Engineer: The target is an MPN domain-containing protein from a Chloroflexota bacterium.

Target sequence: MCLLYYSMRDLKKEVFKAIYLNSRNQIIDTEDLFEGTLEGIPIRPREIVESVIKHNAAAVIFVHNHPSGDPTPSKSDTRFTRDLVFMGNIIEVKVLDHIIIGGNKYFSFADEGLIAKYEDNFLNLKIKGVFDSGAGHQRYLRKVSTLHTN

Starting minibinder sequence: EGVTVEIVFDREELTFEITIGDEVFEVPLENFDIEQPDEDTVSFVFALDDGVLSLVLNIDPDAEEDGVVIFTDNDGNETTRTVSKAVRLRFR

Predicted complex (target, then binder):
């Protein structure tokens, strides 16, 4: 994080990076996703999730910079982050944080409680893990399966 | 009054199996997307060979109804069904 912070702080363009992590929260790769604002992004959340799966990542952290020096997230930053959290829940990929670097400051969606808020928003979609007698409990079976299949 | 929806994602095959009532759809991950029609909703969009399936859900925790399933066939005909509160998500 420190090396990434200093490499991005002084960039003249917005650059978006992904940090891919395995199930033990070890960094397995980093990737430059695009340059420019989210309003003109050619990459959709689905394509990012495809890259997460391709890296065999269990989790992801996003980092980008604001050349203005103001790390306050835009509407596009917020929408993009929420969509990624939602898609991650659908395909079982954990979005741990989105960090915005601006000058000597940063904004963390996780530190501001926004990742947890988006997780709550997902739960409010009334999408539930449902167990039937033949399939077992969704949450407990996933936990046991993770222990056995890892 | 509403239909049940079950979504099963297969991480090895990178496919969804979507069950709506008695109908089952198999959709590759590359045909899946998310849209945000407005501040209080989200749309999960699945492109099929014979149309587009959209699951439009309400983010509002106080909403009495969860949302709708919209199927738009290749001729542009839409079928809309109310989602019951039993949208189910499973993983393989």
């Amino acid at each position: 994080m420190c090396l990434l912070y200093y490499s991005m702080r002084d960039l003249k363009k917005e650059v978006f990076k992904a940090i891919y992590l395995n199930s033990r929260n070890q960094i397995i790769d980093t990737e430059d996703l695009f340059e420019g604002t989210l309003e003109g992004i050619p990459i959709r959340p689905r394509e990012i999730v495809e890259s997460v799966i391709k890296h065999n990542a269990a989790a992801v952290i996003f980092v980008h910079n604001h050349p203005s020096g103001d790390p306050t997230p835009s509407k596009s930053d917020t929408r993009f982050t929420r969509d990624l959290v939602f898609m991650g829940n659908i395909i079982e990929v954990k979005v741990l944080d989105h960090i915005i670097i601006g000058g000597n400051k940063y904004f963390s969606f996780a530190d501001e409680g926004l990742i947890a808020k988006y997780e709550d928003n997902f739960l409010n979609l009334k999408i539930k893990g449902v167990f039937d007698s033949g399939a077992g409990h969704q949450r407990y079976l996933r936990k046991v399966s993770t222990l056995h299949t890892n | 009054e509403g239909v049940t929806v079950e979504i099963v994602f297969d991480r090895e095959e990178l496919t969804f199996e979507i069950t709506i009532g008695d109908e089952v759809f198999e959709v590759p991950l590359e045909n899946f997307d998310i849209e945000q029609p407005d501040e209080d909703t989200v749309s999960f969009v699945f492109a099929l060979d014979d149309g587009v399936l959209s699951l439009v859900l309400n983010i509002d925790p106080d909403a009495e109804e969860d949302g709708v399933v919209i199927f738009t066939d290749n001729d542009g005909n839409e079928t809309t069904r109310t989602v019951s509160k039993a949208v189910r998500l499973r993983f393989r």

All structures and binding changes here are computed predictions, not measurements.

In the first trial, is the binder substitution Phe91Trp likely to hurt the interaction?

Analyst: No, it is predicted to help. Phe91, on the binder's last strand, packs against target Ile90, Ile91 and Glu92. Tryptophan keeps the Glu92 contact and hydrogen-bonds to the target's Ile90 backbone. Its ring NH, which phenylalanine lacks, may explain the gain, even though binder Asp66 loses a salt bridge to target Lys126. Trp91 joins the baseline, the best design so far.

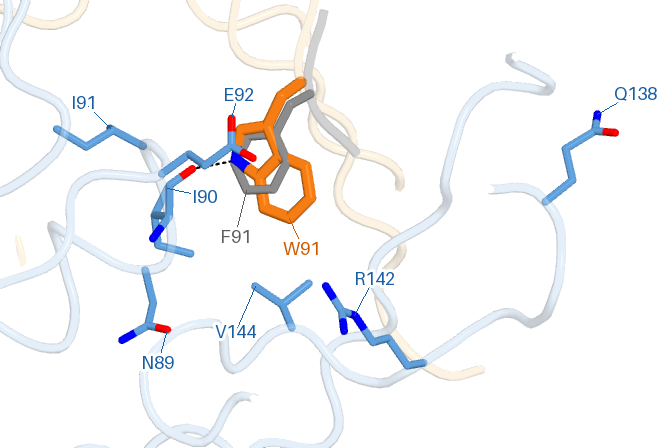
Phe91Trp beside target Ile90, Ile91 and Glu92, with the old side chain gray, the new one orange and target residues blue. These views use one predicted model apiece and draw its polar contacts as dashes; the text goes by what most predictions agree on, which may be fewer bonds.

Engineer: How does Arg11Lys + Leu14Val + Thr82Asn + Trp91Phe affect recognition of the target?

Analyst: Predicted recognition suffers badly, and no reliable bound arrangement emerges. In the baseline, binder Arg11 hydrogen-bonds to the target's Ala57 backbone, Leu14 rests on target Ile53, and Thr82 makes no lasting contact. The reversion removes tryptophan's donor, but the starting design docks with Phe91, so that alone seems insufficient to explain the failure.

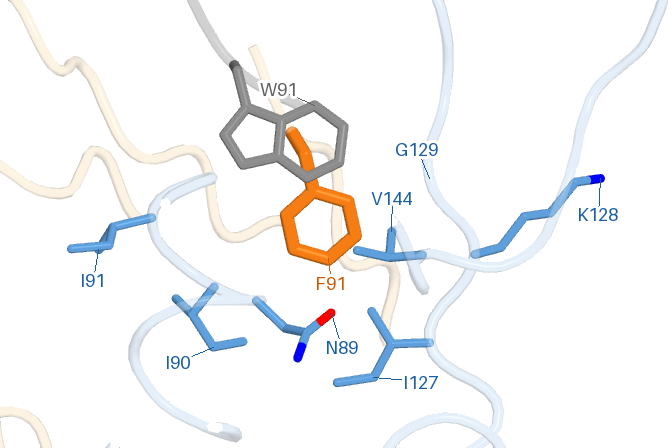
Trp91Phe near target Asn89, Ile90 and Ile91, with the variant overlaid on the baseline pose.

Engineer: Is Phe9His + Arg11Tyr + Ile34Leu + Asp60Asn an upgrade or a downgrade?

Analyst: A large predicted downgrade, with no trustworthy docking. Binder Phe9 normally covers target Ile53 and Ile91, a greasy patch that polar histidine may suit poorly. The variant also alters Arg11's hydrogen bonding group, the side chain of Ile34 against target Asp83, Phe86 and Met87, and Asp60 outside the interface. Blame cannot be assigned to any one.

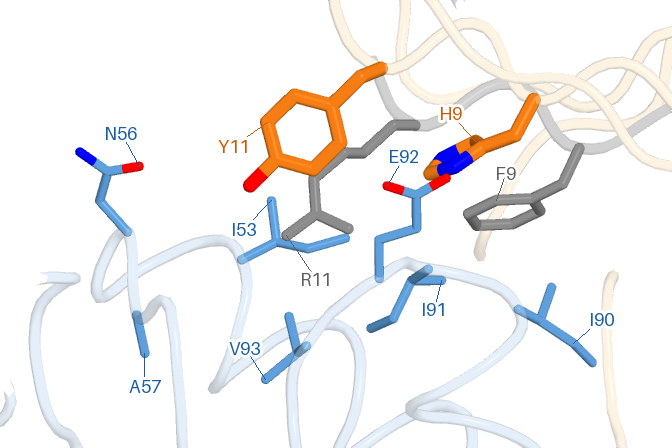
Arg11Tyr and Phe9His near target Ile53, Ala57 and Ile91.

Engineer: Is Phe9Asn + Phe32Leu + Phe44Tyr + Glu64Ile tolerated without loss of affinity?

Analyst: No, predicted affinity falls sharply and the binder's placement becomes uncertain. Glu64 has no regular contact, but all three phenylalanines meet hydrophobic target residues: Phe9 touches Ile53 and Ile91, Phe32 touches Met87 and Ile90, and Phe44 touches Ile90, Leu125 and Ile127. Shrinking this cluster while adding polar groups plausibly disrupts it.

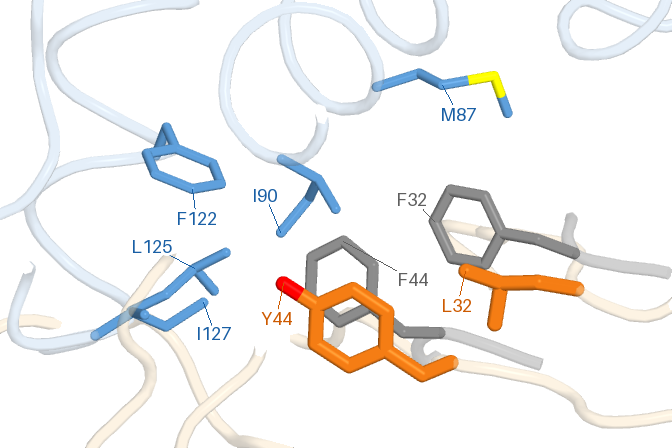
Phe44Tyr and Phe32Leu near target Met87, Ile90, Leu125 and Ile127, with the variant overlaid on the baseline pose.

Engineer: Gain, loss or no change from Ala86Gly?

Analyst: A predicted gain, so Gly86 is kept. Alanine in this binder loop only grazes target Lys126 and Lys128, and glycine grazes just Lys126. Elsewhere, binder Gln36 picks up packing on target Arg82, and binder Phe44 trades target Ile127 for Phe86. Glycine's flexibility may let the binder settle differently, but the local contacts don't explain the gain.

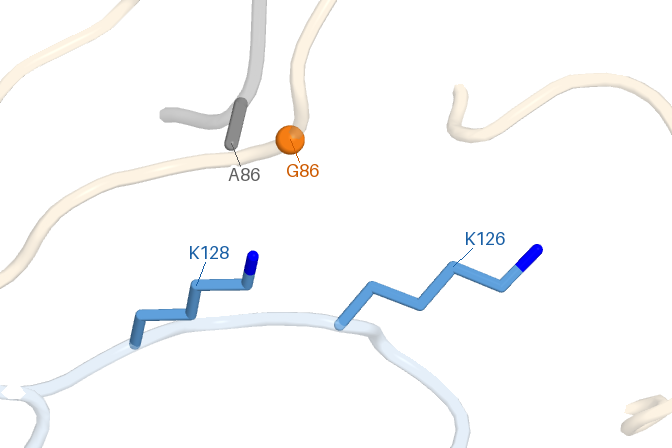
Ala86Gly beside target Lys126 and Lys128.

Engineer: After Ile59Glu, does the binder hold the target more or less avidly?

Analyst: Apparently neither; predicted binding is about level. Isoleucine in this binder loop packs on target Phe86 and Asn121. Glutamate packs on Phe86 and Leu125, keeps the backbone hydrogen bond to target Asn124, and forms a salt bridge with target Arg82. However, binder Gln36 loses its hydrogen bond to that arginine, so the changes may cancel. Ile59 stays.

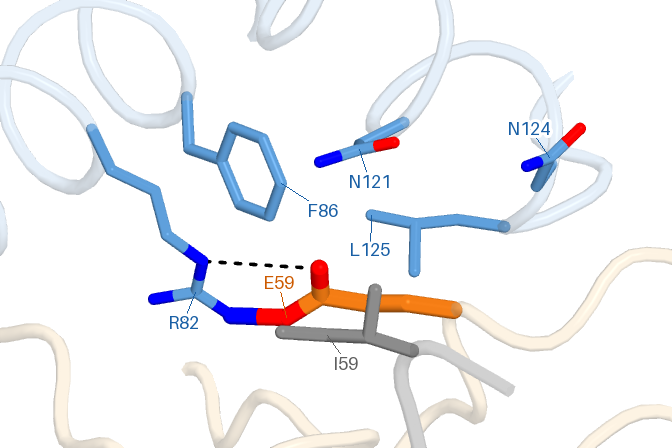
Ile59Glu among target Arg82, Phe86, Asn121, Asn124 and Leu125.

Engineer: Is Arg88Asn likely to hurt the interaction?

Analyst: Yes, severely, according to the prediction. Arg88, on the binder's last strand, only brushes target Lys128 and Val130, whereas asparagine packs on Val130 and Phe131. Those added contacts don't explain a loss. One possibility is that asparagine, a poor strand former, unsettles the stretch where binder and target pair their backbones.

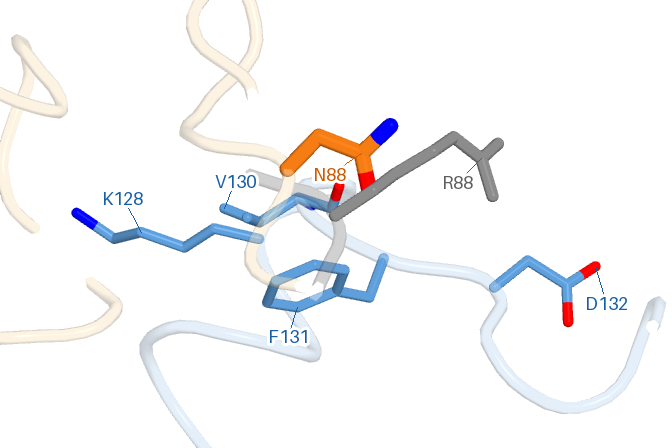
Arg88Asn near target Lys128, Val130 and Phe131.

Engineer: What does Arg11Gln do to recognition?

Analyst: Recognition suffers in the model. From its binder loop, Arg11 hydrogen-bonds to the backbones of target Ala57 and Ile91, and the shorter glutamine keeps only the Ile91 bond. Binder Leu29, Asp33 and Ile34 also lose packing on target Ile53, Arg46 and Pro45, respectively. Glutamine may simply engage too little of this site.

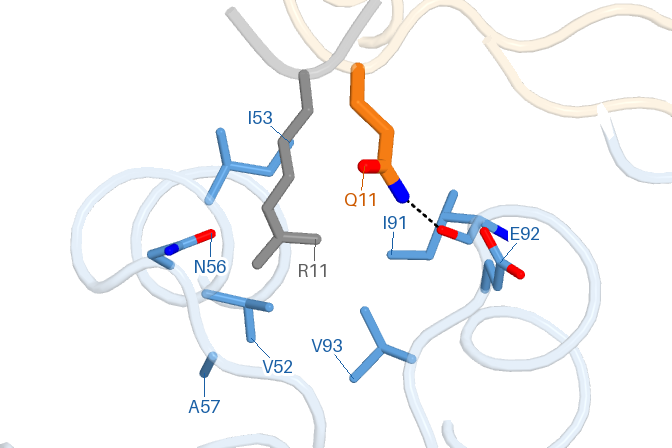
Arg11Gln near target Ile53, Ala57 and Ile91.

Engineer: Upgrade or downgrade for Leu29Glu + Val42Ile + Leu57Phe + Ile59Lys?

Analyst: A steep predicted downgrade, leaving no dependable model of the complex. All four binder positions touch hydrophobic target residues: Leu29 meets Ile53, Val42 meets Phe86 and Leu125, Leu57 meets Leu125 and Ile127, and Ile59 meets Phe86. Two new charges and two bulkier side chains could spoil that fit, though their effects can't be separated.

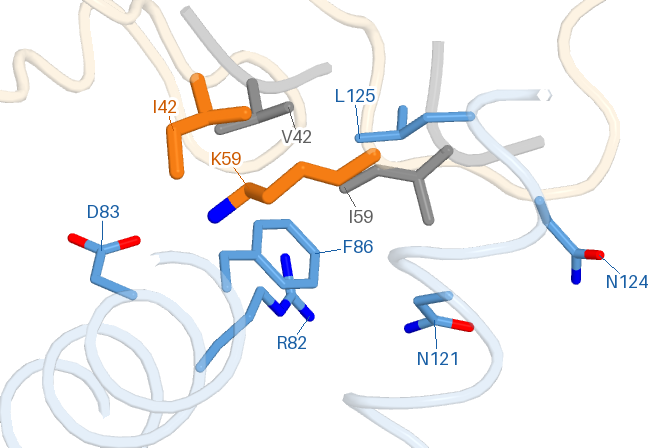
Ile59Lys and Val42Ile near target Arg82, Phe86 and Leu125.

Engineer: Is Glu30Ala tolerated?

Analyst: Yes, with predicted affinity essentially unchanged. Glutamate and alanine in this binder loop both make only marginal contact with target Arg46 and Glu50, which suggests the side chain contributes little. The baseline keeps Glu30.

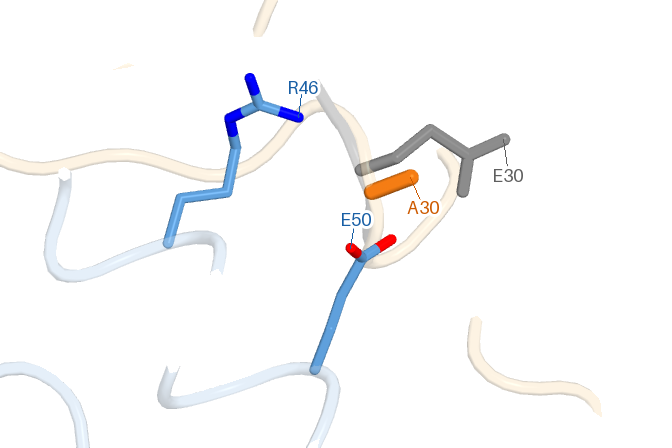
Glu30Ala beside target Arg46 and Glu50.

Engineer: Gain, loss or no change from Leu57Pro?

Analyst: A large predicted loss. Leu57 reaches from a binder strand to target Leu125 and Ile127, while proline touches only Leu125. The binder also shifts, and its Asp33 loses a salt bridge to target Arg46. Proline is shorter and lacks a backbone NH, so it probably both reduces hydrophobic cover and distorts the strand.

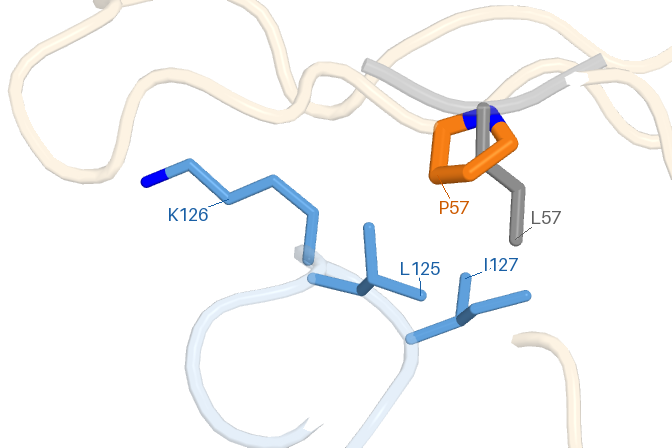
Leu57Pro near target Leu125, Lys126 and Ile127.

Engineer: Does Pro61Lys make binding more or less avid?

Analyst: Neither, the prediction suggests. Both residues pack on target Asn124, so this binder loop position seems to need neither proline's rigidity nor a neutral side chain. Pro61 remains.

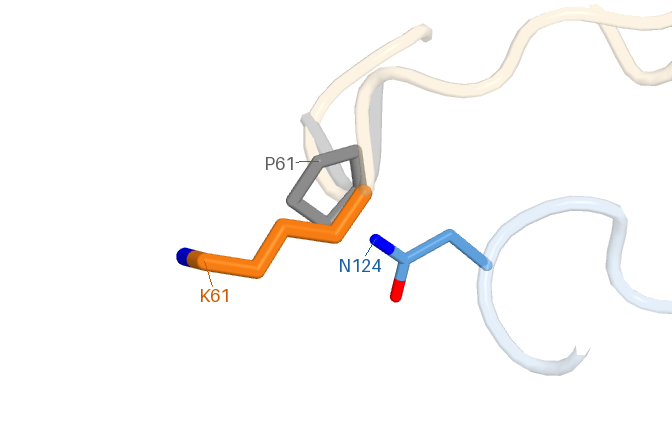
Pro61Lys beside target Asn124.

Engineer: Would Asn58Ser hurt the interaction?

Analyst: No, the modelled interaction stays about as strong. Either residue on this binder strand just skims target Asn124 and Leu125. The binder does move: its Glu39 gains a backbone hydrogen bond to target Arg82, while its Asp33 stops packing on target Arg46. That looks like an even trade, and Asn58 stays.

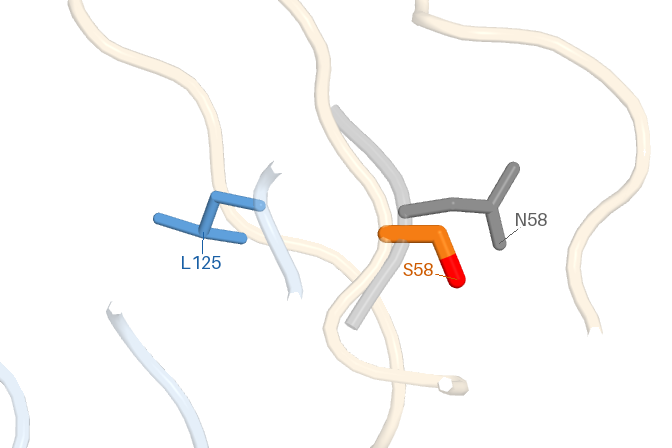
Asn58Ser beside target Leu125.

Engineer: What happens to recognition with Arg11Lys + Glu30Ser + Ile59Leu + Trp91His?

Analyst: It is predicted to suffer. Lys11 engages target Glu92 but gives up arginine's bonds to target Ala57 and Ile91. His91 hydrogen-bonds to the target backbone at Asn89 and Ile90 but loses tryptophan's packing on target Phe131. Ser30 adds a backbone bond to target Arg46, while Leu59 keeps target Phe86, swaps Asn121 for Leu125 and drops the Asn124 bond. The new contacts apparently don't replace the old, though no single substitution is isolated.

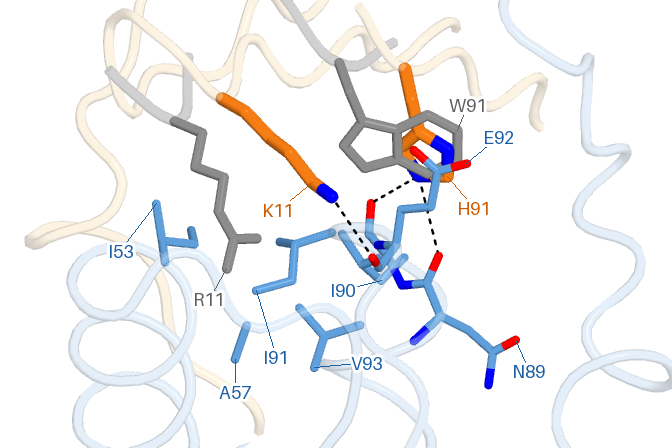
Trp91His and Arg11Lys near target Ala57, Asn89, Ile90, Ile91 and Glu92.

Engineer: Is Leu14Gly + Leu29Val + Ile34Val + Ala47Asp an upgrade or a downgrade?

Analyst: A predicted upgrade, and all four enter the baseline. Gly14 gives up leucine's contact with target Ile53, while Val29 keeps its own and adds target Val49. Val34 retains target Pro45, Asp83 and Met87 but leaves Phe86. Asp47, where alanine had no stable contact, forms a salt bridge with target Arg46 as binder Asp33 loses one. Binder Asn31 and Phe32 also gain backbone hydrogen bonds to that arginine. Smaller side chains may allow a snugger seat around Arg46, but the credit belongs to the set.

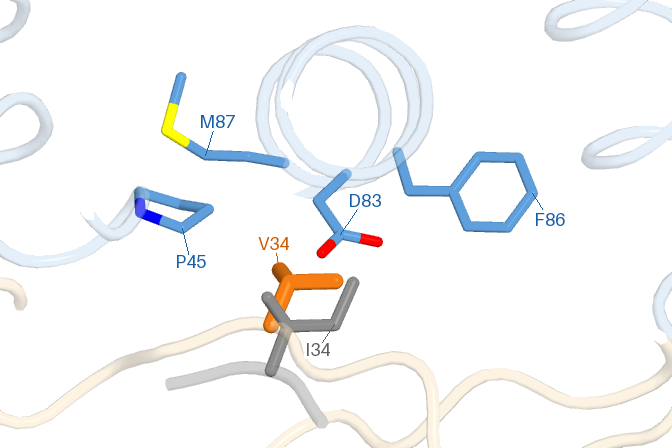
Ile34Val among target Pro45, Asp83, Phe86 and Met87.

Engineer: Is Arg11Trp tolerated without loss of affinity?

Analyst: Yes, computed affinity is about the same. Binder Arg11 now hydrogen-bonds to target Asn56 and the backbones of Ala57, Ile91 and Glu92. Tryptophan instead packs against target Val52, Ile53, Asn56, Val93 and Arg139. Broad packing seems able to replace the polar network, whereas the smaller glutamine may have supplied too little of either. Arg11 is retained.

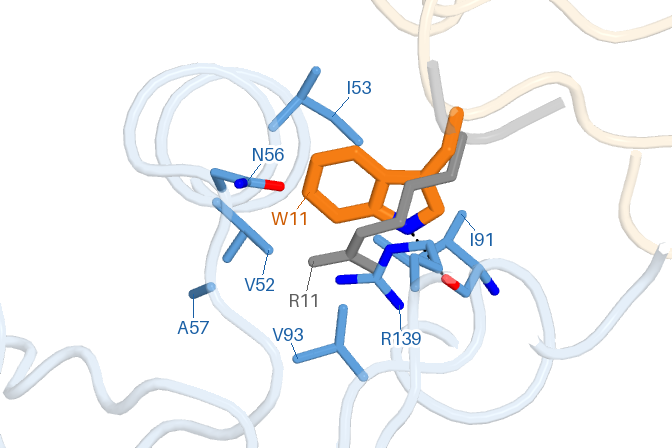
Arg11Trp among target Val52, Ile53, Asn56, Val93 and Arg139.

Engineer: Gain, loss or no change from Gln36Lys + Lys85Tyr + Arg90His + Arg92Lys?

Analyst: A heavy predicted loss, with no credible bound position. Binder Gln36 lies against target Arg79 and Arg82, where lysine could be repelled. Binder Arg90 packs on target Phe131, Arg92 hardly reaches target Asp132, and Lys85 has no consistent partner. Charge repulsion is plausible but untested on its own.

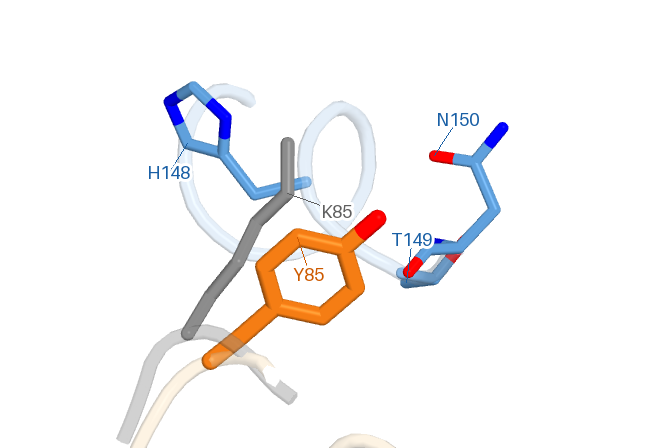
Lys85Tyr near target His148, Thr149 and Asn150, with the variant overlaid on the baseline pose.

Engineer: After Arg88Gln, is binding more or less avid?

Analyst: Apparently neither; predicted binding holds steady, and Arg88 stays. Arginine packs on target Lys128 in this baseline, while glutamine only grazes it. Positive charge therefore seems dispensable here. Glutamine suits strands better than asparagine, which could explain their different outcomes, although the baselines differ too.

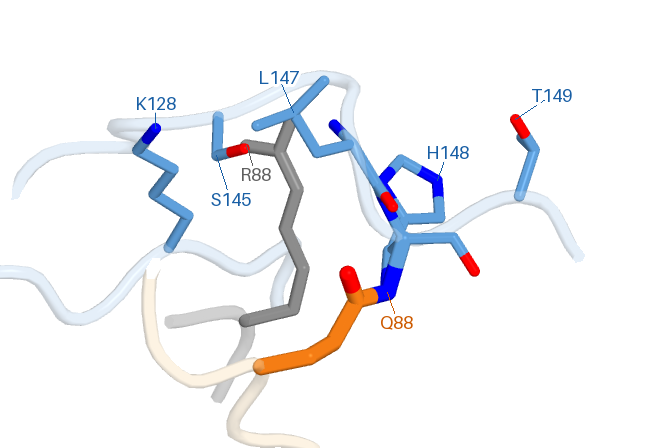
Arg88Gln near target Lys128, Ser145 and Leu147.

Engineer: Which design comes out best overall?

Analyst: The one carrying Leu14Gly + Leu29Val + Ile34Val + Ala47Asp + Ala86Gly + Phe91Trp. It is predicted to bind far better than the start, with a confidently modelled interface.

Final sequence: EGVTVEIVFDREEGTFEITIGDEVFEVPVENFDVEQPDEDTVSFVFDLDDGVLSLVLNIDPDAEEDGVVIFTDNDGNETTRTVSKGVRLRWR

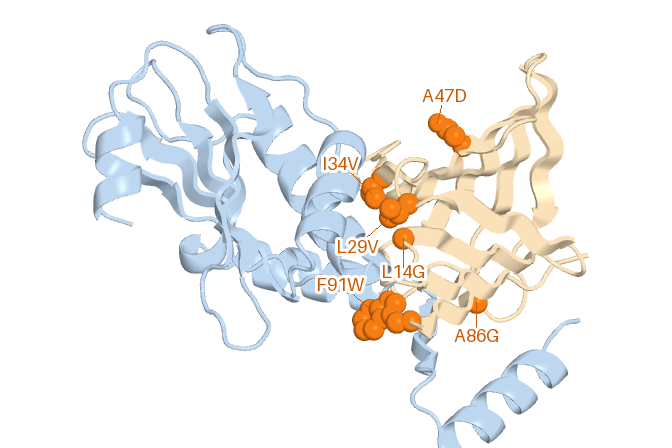
The final complex, with the target pale blue, the binder pale orange and side chains that differ from the start as orange spheres.

Engineer: What does this target want from a binder?

Analyst: The predictions favor hydrophobic cover over target Ile53, Phe86, Met87, Ile90, Ile91, Leu125 and Ile127. The binder supplies it with phenylalanines at 9, 16, 32 and 44 and aliphatic side chains at 29, 34, 42, 57 and 59, although 59 also accepts glutamate. Its last strand pairs with the target backbone from Lys126 to Asp132, helped by glycine just before it at 86 and by tryptophan at 91, which both packs and donates a hydrogen bond.

Binder position 11 does best with a large side chain, either arginine for hydrogen bonds or tryptophan for packing. Target Arg44 and Arg46 are met by the binder's acidic Asp33, Glu35 and Asp47, while binder positions 30, 58 and 61 tolerate the changes tried.

The predictions argue against proline at binder position 57, asparagine at 88 and glutamine at 11. More tentatively, since these come only in combinations, they discourage polar replacements for the binder's interface phenylalanines and positive charge facing target Arg79 and Arg82.